# Shaping an antibody Fv against a RelE family toxin

The target is a bacterial toxin of the RelE family: MRIKWLRQALLDLDEVESYIARDNPVAAIGVVTKIVKMVSVLEKQPGLGRPGRVPGSKELVIPDTPFIVPYRVKDGLVQVLRVYHTSRRWPDNI

The starting Fv, with heavy chain (HC) and light chain (LC) each numbered sequentially: VH: EVQLVESGGGLVQPGGSLRLSCAASGFTFRKKEIHWVRQAPGKGLEWVASIFGSSIITSYADSVKGRFTISADTSKNTAYLQMNSLRAEDTAVYYCAREGRRTVGGRSTSFLAYWGQGTLVTVSS VL: DIQMTQSPSSLSASVGDRVTITCRASQSIDDYLAWYQQKPGKAPKLLIYSASRLQSGVPSRFSGSRSGTDFTLTISSLQPEDFATYYCQQDKFDPLTFGQGTKVEIK

Modelled complex:
């Protein structure tokens, strides 16, 4: 199943990189790379995430990071919706 | 005032290579998404590629994937488009554009707020 | 990929006319839509972002609206400087996609 990133998710990922890079540019690249790599697993395992907060969505927990990746399976695609920090307050809808 | 100036266009044979530059002025080049958008003669607009200026996050249209490489040098306030294996259908005016970004309630939109004048690439035998 | 279908492809109008251009997305893009104006030999210029938000410096005669996957650009009273080609563009999904354009010509 192919993966499609929503623009909002790319903007979130850019914000994650920027925030970490203020203090540790090497770690910023590492975290972004890990998120992208874990998301790529959904190509073969689209059901891997836990049930999301929004109906019809799932959440991929990124190991050893405070980030989760909401996504959904729609129109034969894994659509990556957002990249959230677990300690941030999030709206009930995406 | 924000300004973007493209350069590096010209006449090139099929299979050739060309490097376009997008020099930014009137602002400090920062974490801004830069896009390349092209327009074939008499045709509409086609998005080509994008890069976040302080990041390795890049994106490409399928028509150019594997042939074109977008990059940025923040110390020079400049983005680049390396175009390899050029084809006749790559003939176009190439614009660079910088994002404007609006974030409301944790939701962001990114639109092409600033555009350069364009540089013409002609791929012809 | 998201197809953006504009209509009409061209239109003729007189100064003072109300002009309406429509753009339909092939699937839901919420309000992630922008409108651009392009004059011959010039770069595109942003008019509207987020479907309905007016860019700074753009005259208030320009407005945008959304109904589902249908988007409308309206010029309430056409001025001589408004004769141009107009493009819609979705920014929800990569690849970013544009409508084919609508040419507004003087009658």
């Amino acid at each position: 199943m192919r993966i499609k990133w929503l623009r909002q998710a790319l903007l979130d990922l850019d914000e994650v990189e920027s925030y970490i890079a203020r203090d540790n540019p090497v770690a910023a690249i590492g975290v972004v790379t890990k998120i992208v790599k874990m998301v790529s697993v959904l190509e073969k395992q689209p059901g891997l995430g836990r049930p999301g907060r929004v109906p019809g969505s799932k959440e991929l927990v990124i190991p050893d990071t405070p980030f989760i990746v909401p996504y959904r399976v729609k129109d034969g695609l894994v659509q990556v919706l957002r990249v959230y920090h677990t300690s941030r307050r999030w709206p009930d809808n995406i | 005032e924000v300004q973007l100036v493209e350069s590096g266009g010209g006449l090139v044979q099929p299979g050739g290579s060309l490097r376009l530059s997008c020099a930014a002025s009137g602002f400090t080049f920062r974490k801004k998404e830069i896009h390349w958008v092209r327009q074939a003669p008499g045709k509409g607009l086609e998005w080509v590629a994008s890069i976040f200026g302080s990041s390795i996050i890049t994106s490409y249209a399928d028509s150019v994937k594997g042939r074109f490489t977008i990059s940025a040098d923040t110390s020079k306030n400049t983005a680049y488009l390396q175009m390899n294996s050029l084809r006749a259908e790559d003939t176009a005016v190439y614009y660079c554009a910088r994002e404007g970004r609006r974030t409301v309630g944790g939701r962001s939109t990114s639109f092409l707020a600033y555009w350069g004048q364009g540089t013409l690439v002609t791929v012809s035998s | 990929d998201i197809q953006m279908t504009q209509s009409p492809s061209s239109l003729s109008a007189s100064v003072g006319d109300r002009v309406t251009i429509t753009c339909r997305a092939s699937q839901s893009i919420d309000d992630y839509l922008a409108w651009y104006q392009q004059k011959p030999g010039k770069a595109p210029k942003l008019l509207i972002y987020s479907a309905s938000r007016l860019q700074s410096g753009v005259p208030s005669r320009f407005s945008g609206s959304r109904s589902g996957t249908d988007f409308t650009l309206t010029i309430s009273s056409l001025q001589p400087e408004d004769f141009a080609t107009y493009y819609c563009q979705q920014d929800k999904f990569d690849p970013l996609t544009f409508g084919q354009g609508t040419k507004v010509e003087i009658k």

Every structure and binding outcome described here was predicted by computation rather than measured.

## Step 1: LC F93→L and L96→T

Together, LC F93→L and L96→T were predicted to destabilize the complex severely. In the starting design, these CDR-L3 residues lay against target L6 and R7, respectively. Both swaps reduced nonpolar surface, but the variant could not be placed reliably on the target, so neither could be blamed individually.

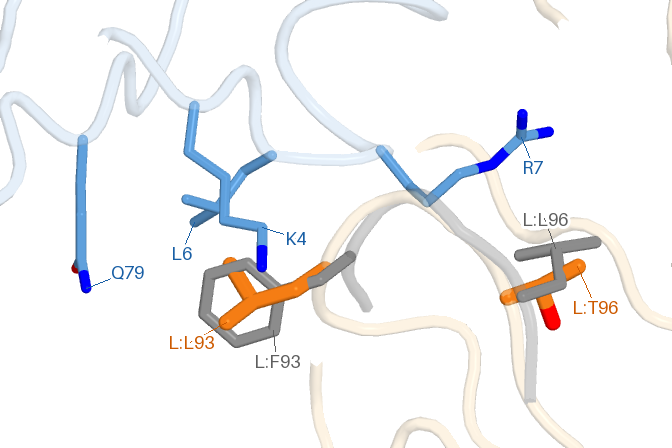
LC F93→L and L96→T laid onto the earlier pose near target K4, L6, R7 and Q79, with old side chains gray, new ones orange and target residues blue. Dashes in these pictures mark polar contacts in a single prediction; the discussion ignores those that don't recur across predictions.

## Step 2: HC F52→W

The CDR-H2 swap HC F52→W was expected to hurt. Phenylalanine rested against helical target residues L10, L11 and D14. Tryptophan kept those neighbors and also reached R7, so lost contact was not the explanation. The larger ring may have fitted this surface less comfortably.

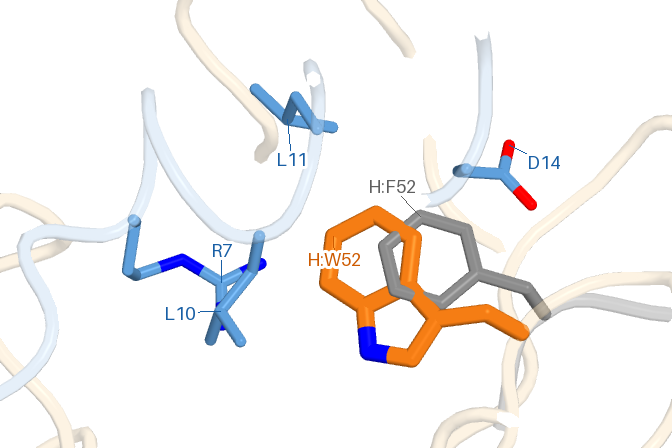
HC F52→W with target R7, L10, L11 and D14.

## Step 3: HC S108→R and LC D91→G

Combining HC S108→R with LC D91→G was predicted to be deleterious. In CDR-H3, the backbone hydrogen bond from HC S108 to target Q8 gave way to glancing contacts, while LC 91 still only brushed target R7.

HC G106 also lost its bond to target R82, and HC R101 and S110 stopped resting on target L11. New hydrogen bonds from HC S50 and G53 to target R7 and D14 apparently did not compensate.

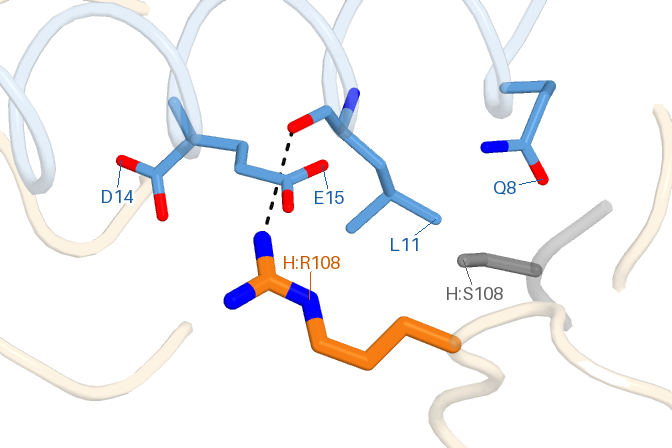
HC S108→R with target Q8, L11, D14 and E15.

## Step 4: LC D91→N and D94→Y

The CDR-L3 pair LC D91→N and D94→Y was predicted to destabilize the complex. LC D94 had formed a salt bridge with target R7. The tyrosine instead hydrogen-bonded to R7 and leaned on it and target L10, while the LC N91 backbone and HC S110 also bonded to R7. Neutral partners may have been a poor substitute for a carboxylate, though the swaps were not separated.

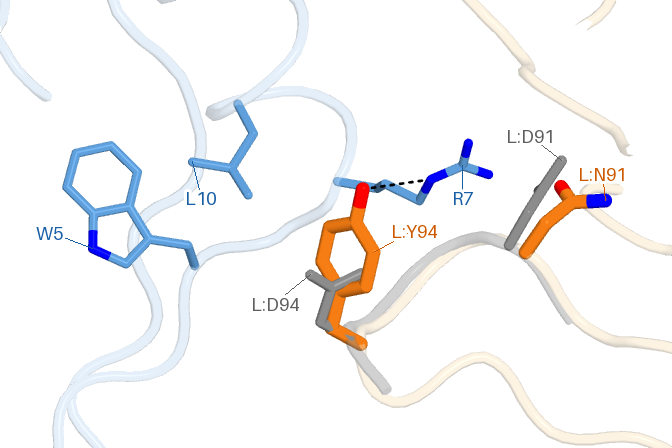
LC D94→Y and D91→N with target W5, R7 and L10.

## Step 5: HC G106→E and S110→Q

HC G106→E and S110→Q, both in CDR-H3, were expected to hurt badly. The glycine backbone had hydrogen-bonded to target R82, and the serine had lain against target L11. No dependable binding geometry emerged for the variant. Larger side chains might have crowded the loop or removed a conformation that glycine allowed.

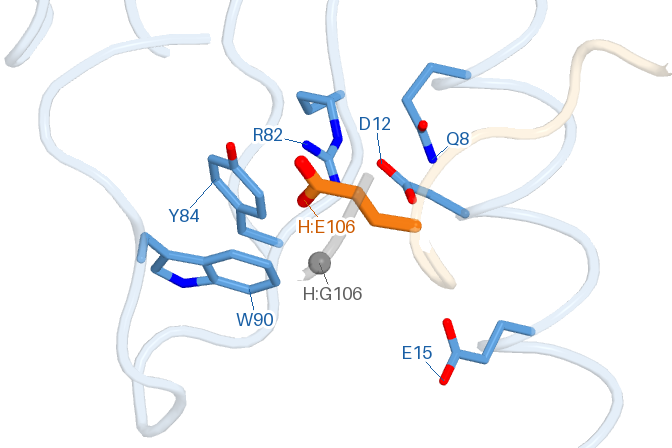
HC G106→E laid onto the earlier pose near target Q8, D12, E15, R82, Y84 and W90.

## Step 6: HC E33→D

In CDR-H1, HC E33→D was predicted to be deleterious. Glutamate had formed a salt bridge with target R7. Aspartate, one methylene shorter, lost it and sat near the similarly charged target D14. CDR-H2 contacts shifted too, with HC F52 leaving target L11 and D14. Reach evidently mattered as well as charge.

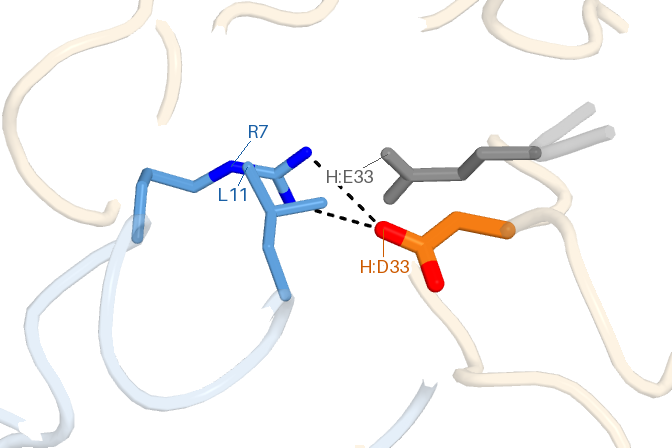
HC E33→D with target R7 and L11.

## Step 7: HC I57→H

Predicted destabilization followed the CDR-H2 swap HC I57→H. Isoleucine had nestled against target L13 and D14, whereas histidine met L10 instead. A flat, polar ring probably matched this partly hydrophobic helix face less well than a branched hydrocarbon.

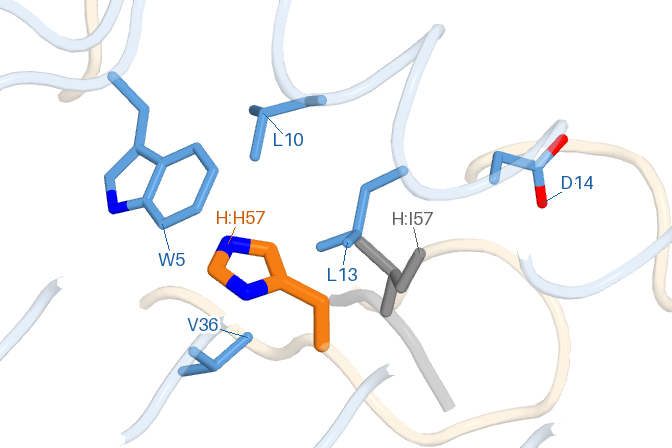
HC I57→H with target W5, L10, L13, D14 and V36.

## Step 8: HC S55→A and LC D91→N

HC S55→A with LC D91→N was predicted to be beneficial, and this variant replaced the starting design as the incumbent. The contacts offered little explanation. HC 55, in CDR-H2, had no consistent target partner in either form, LC 91 still only grazed target R7, and LC L96 loosened its contact with that arginine.

The effect may have been indirect and could belong to either swap. It did make LC D94→Y the likelier liability in step 4.

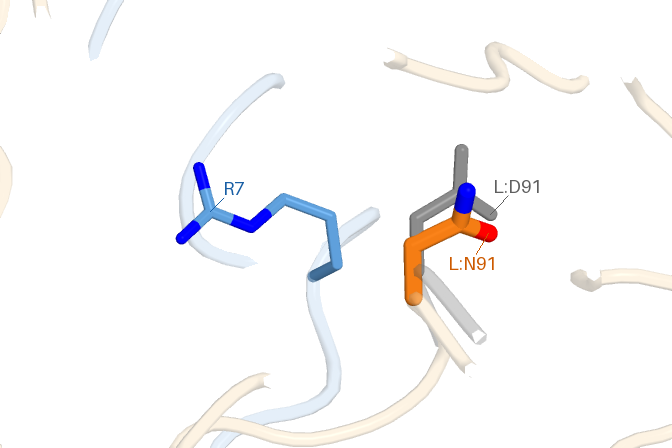
LC D91→N with target R7.

## Step 9: HC S54→L and LC L96→I

Strong destabilization was predicted for HC S54→L with LC L96→I. The CDR-H2 serine had sat against target E17, while the leucine only skimmed target R7. The variant had no trustworthy placement. Nonpolar bulk beside a carboxylate was a plausible problem, but altered branching at LC 96 could also have contributed.

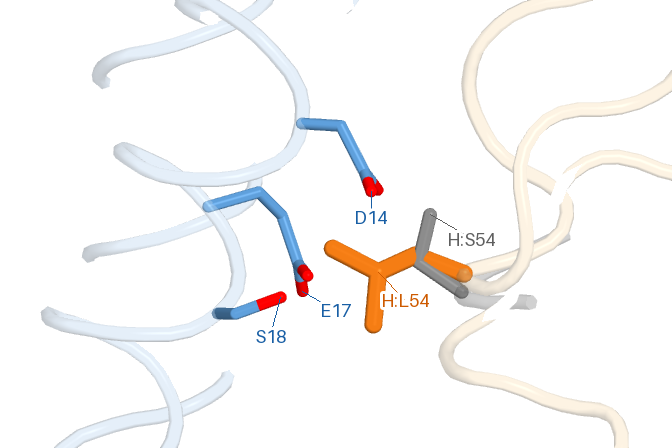
HC S54→L laid onto the earlier pose near target D14, E17 and S18.

## Step 10: HC I56→Y

HC I56→Y, in CDR-H2, was expected to hurt considerably. Isoleucine had made a hydrophobic contact with target I29, but tyrosine found no lasting partner. HC I57 gained contacts with target W5 and L10, and the distant backbone hydrogen bond between LC K92 and target R7 disappeared. This suggested that the Fv had shifted to accommodate the ring.

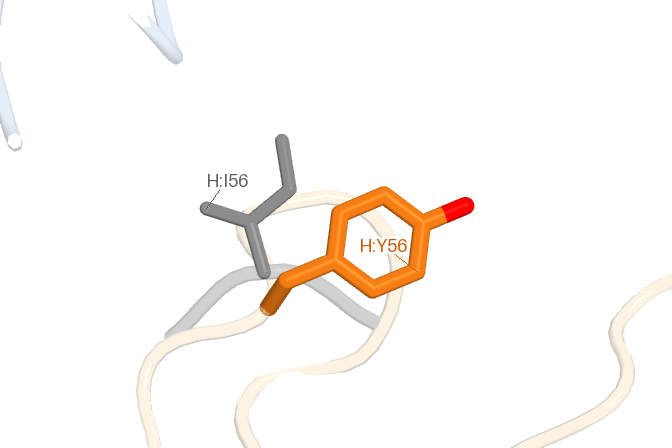
HC I56→Y with the old binder laid onto the new pose, and no target residue close enough to draw.

## Step 11: HC F52→W

Applied to the incumbent from step 8, HC F52→W was predicted to be strongly deleterious. Tryptophan touched target L10, L11 and D14 just as phenylalanine had, and HC I57 gained contact with L10. The contacts did not account for the penalty, but phenylalanine had now been preferred in both backgrounds.

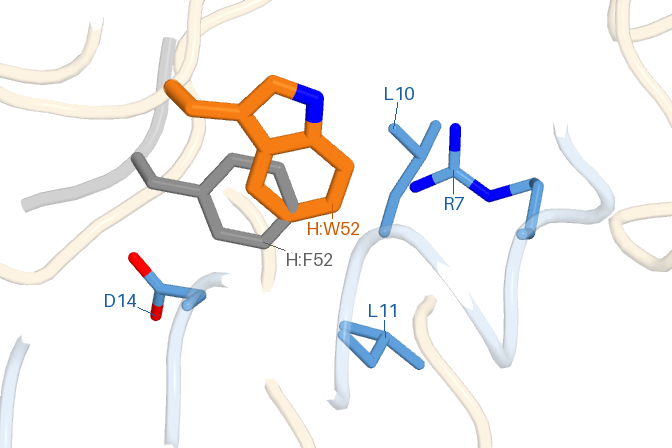
HC F52→W beside target R7, L10, L11 and D14.

## Step 12: HC S54→Y

On its own, HC S54→Y was predicted to destabilize the complex markedly. Tyrosine stayed against target E17, but HC F52 lost contact with target L11, even as LC L96 settled back against target R7. As step 9 had hinted, this position seemed to have little room for bulk.

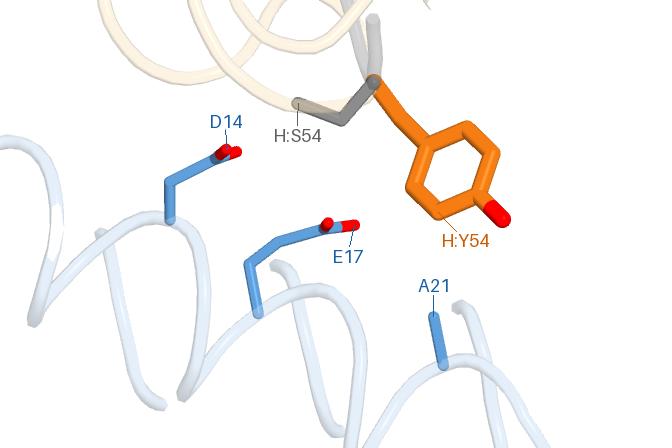
HC S54→Y with target D14, E17 and A21.

## Step 13: HC R101→I and LC K92→Y

The combination of HC R101→I and LC K92→Y was expected to hurt greatly. In CDR-H3, isoleucine preserved the contact with target L11 but could not replace the arginine's salt bridge to target D14. HC S54 and I56 also parted from target E17 and I29.

In CDR-L3, tyrosine kept the backbone bond to target R7, leaned against L6 and hydrogen-bonded to R72. The losses appeared to outweigh these gains.

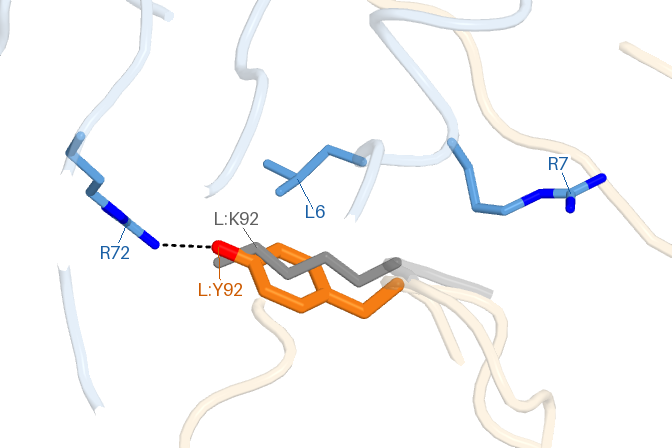
LC K92→Y with target L6, R7 and R72.

## Step 14: HC R107→T

HC R107→T, in CDR-H3, was predicted to be deleterious. Arginine had only brushed target Q8, and threonine made similarly faint contact with Q8 and R82. So small a difference left the result unexplained, although a β-branched residue might have disturbed the backbone between HC G106 and S108.

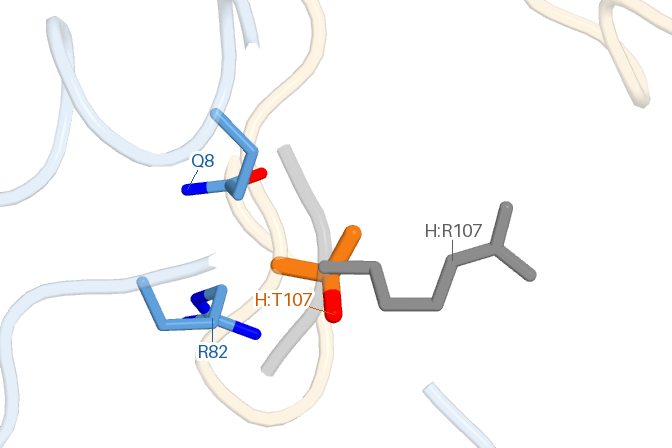
HC R107→T with target Q8 and R82.

## Step 15: LC K92→Y

Alone, LC K92→Y was predicted to stabilize the complex, and it was carried forward. The backbone bond to target R7 survived, the ring lay against target L6, and the side chain hydrogen-bonded to target R72. Neighboring LC F93 gained contact with target W5.

In the starting design, the lysine had placed a positive charge near R72, so tyrosine plausibly offered a more compatible partner. The result also implicated HC R101→I in step 13.

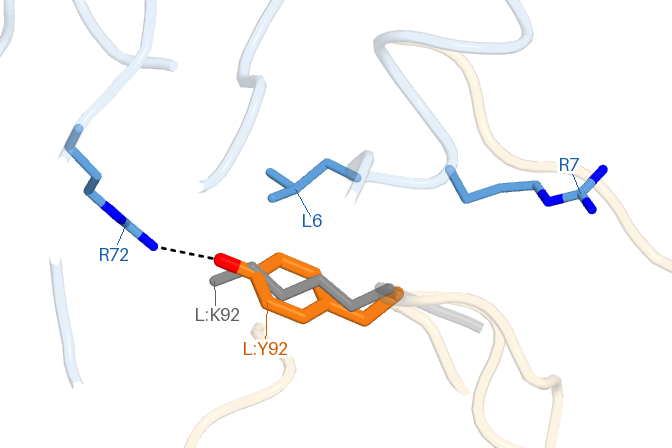
LC K92→Y beside target L6, R7 and R72.

## Step 16: HC S54→D and I56→L

For HC S54→D with I56→L, the prediction was strongly deleterious. Aspartate put a negative charge beside target E17. Leucine only grazed target I29, V32 and T33, where isoleucine had fitted against I29 and V32, and HC I57 lost contact with target D14 and V32. Repulsion and looser packing could both have contributed.

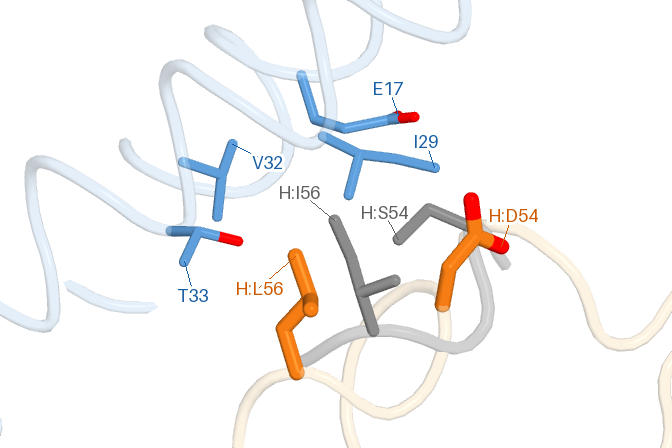
HC I56→L and S54→D with target E17, I29, V32 and T33.

## Step 17: LC F93→I

LC F93→I was expected to help, and it joined the incumbent. Phenylalanine had covered target strand residues K4, W5 and Q79, along with loop residue L6. Isoleucine kept all but W5, and LC P95 gained contact with K4. The smaller side chain may have let CDR-L3 settle closer. A ring was thus dispensable, suggesting that step 1 had suffered from leucine's different shape, from LC L96→T, or from both.

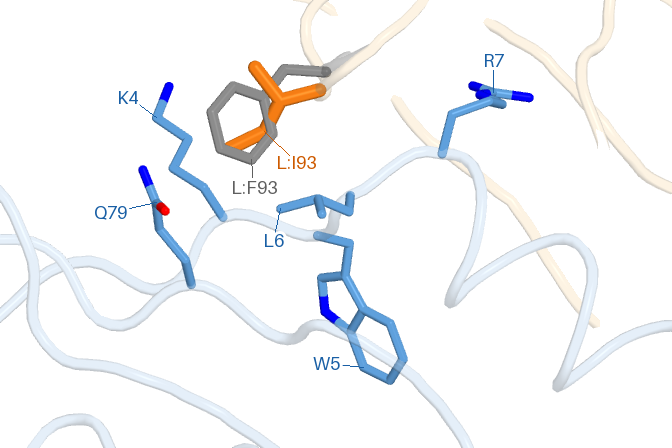
LC F93→I with target K4, W5, L6, R7 and Q79.

## What the target asks of a binder

The best design carried HC S55→A and LC D91→N, K92→Y and F93→I. It was predicted to be a large improvement on the start, with a confidently modelled interface.

Its sequence: VH: EVQLVESGGGLVQPGGSLRLSCAASGFTFRKKEIHWVRQAPGKGLEWVASIFGSAIITSYADSVKGRFTISADTSKNTAYLQMNSLRAEDTAVYYCAREGRRTVGGRSTSFLAYWGQGTLVTVSS VL: DIQMTQSPSSLSASVGDRVTITCRASQSIDDYLAWYQQKPGKAPKLLIYSASRLQSGVPSRFSGSRSGTDFTLTISSLQPEDFATYYCQQNYIDPLTFGQGTKVEIK

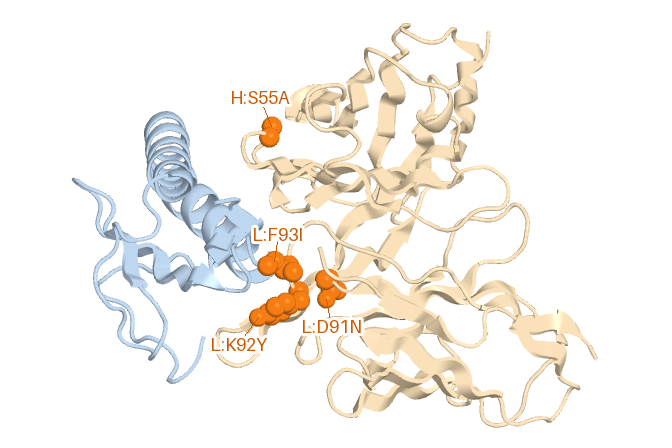
The final complex, with the target pale blue, the binder pale orange and side chains that differ from the start as orange spheres.

The predictions favored keeping the central salt bridges: HC E33 and LC D94 with target R7, and HC R101 with target D14. Peripheral ones in the final model joined HC R30 to target E17, HC D62 to target R2, and LC D1 to target K4, though none was tested.

Along the target's helices, they favored moderately sized hydrophobic groups: HC F52 against L10 and L11, HC I57 against L13 and V32, and HC I56 against I29 and V32. Beside target E17, small, neutral HC S54 was preferred. CDR-H3 fared best unchanged, with backbone bonds from HC G106 and S108 to target R82 and Q8.

Around target K4, L6 and R72, the predictions favored a hydrogen-bonding aromatic at LC 92 and a branched aliphatic at LC 93, with the CDR-L3 backbone bonded to target W5 and R7. They argued against larger rings in CDR-H2, like charges placed close together, and shortening or neutralizing salt-bridge partners, even when new contacts appeared in exchange.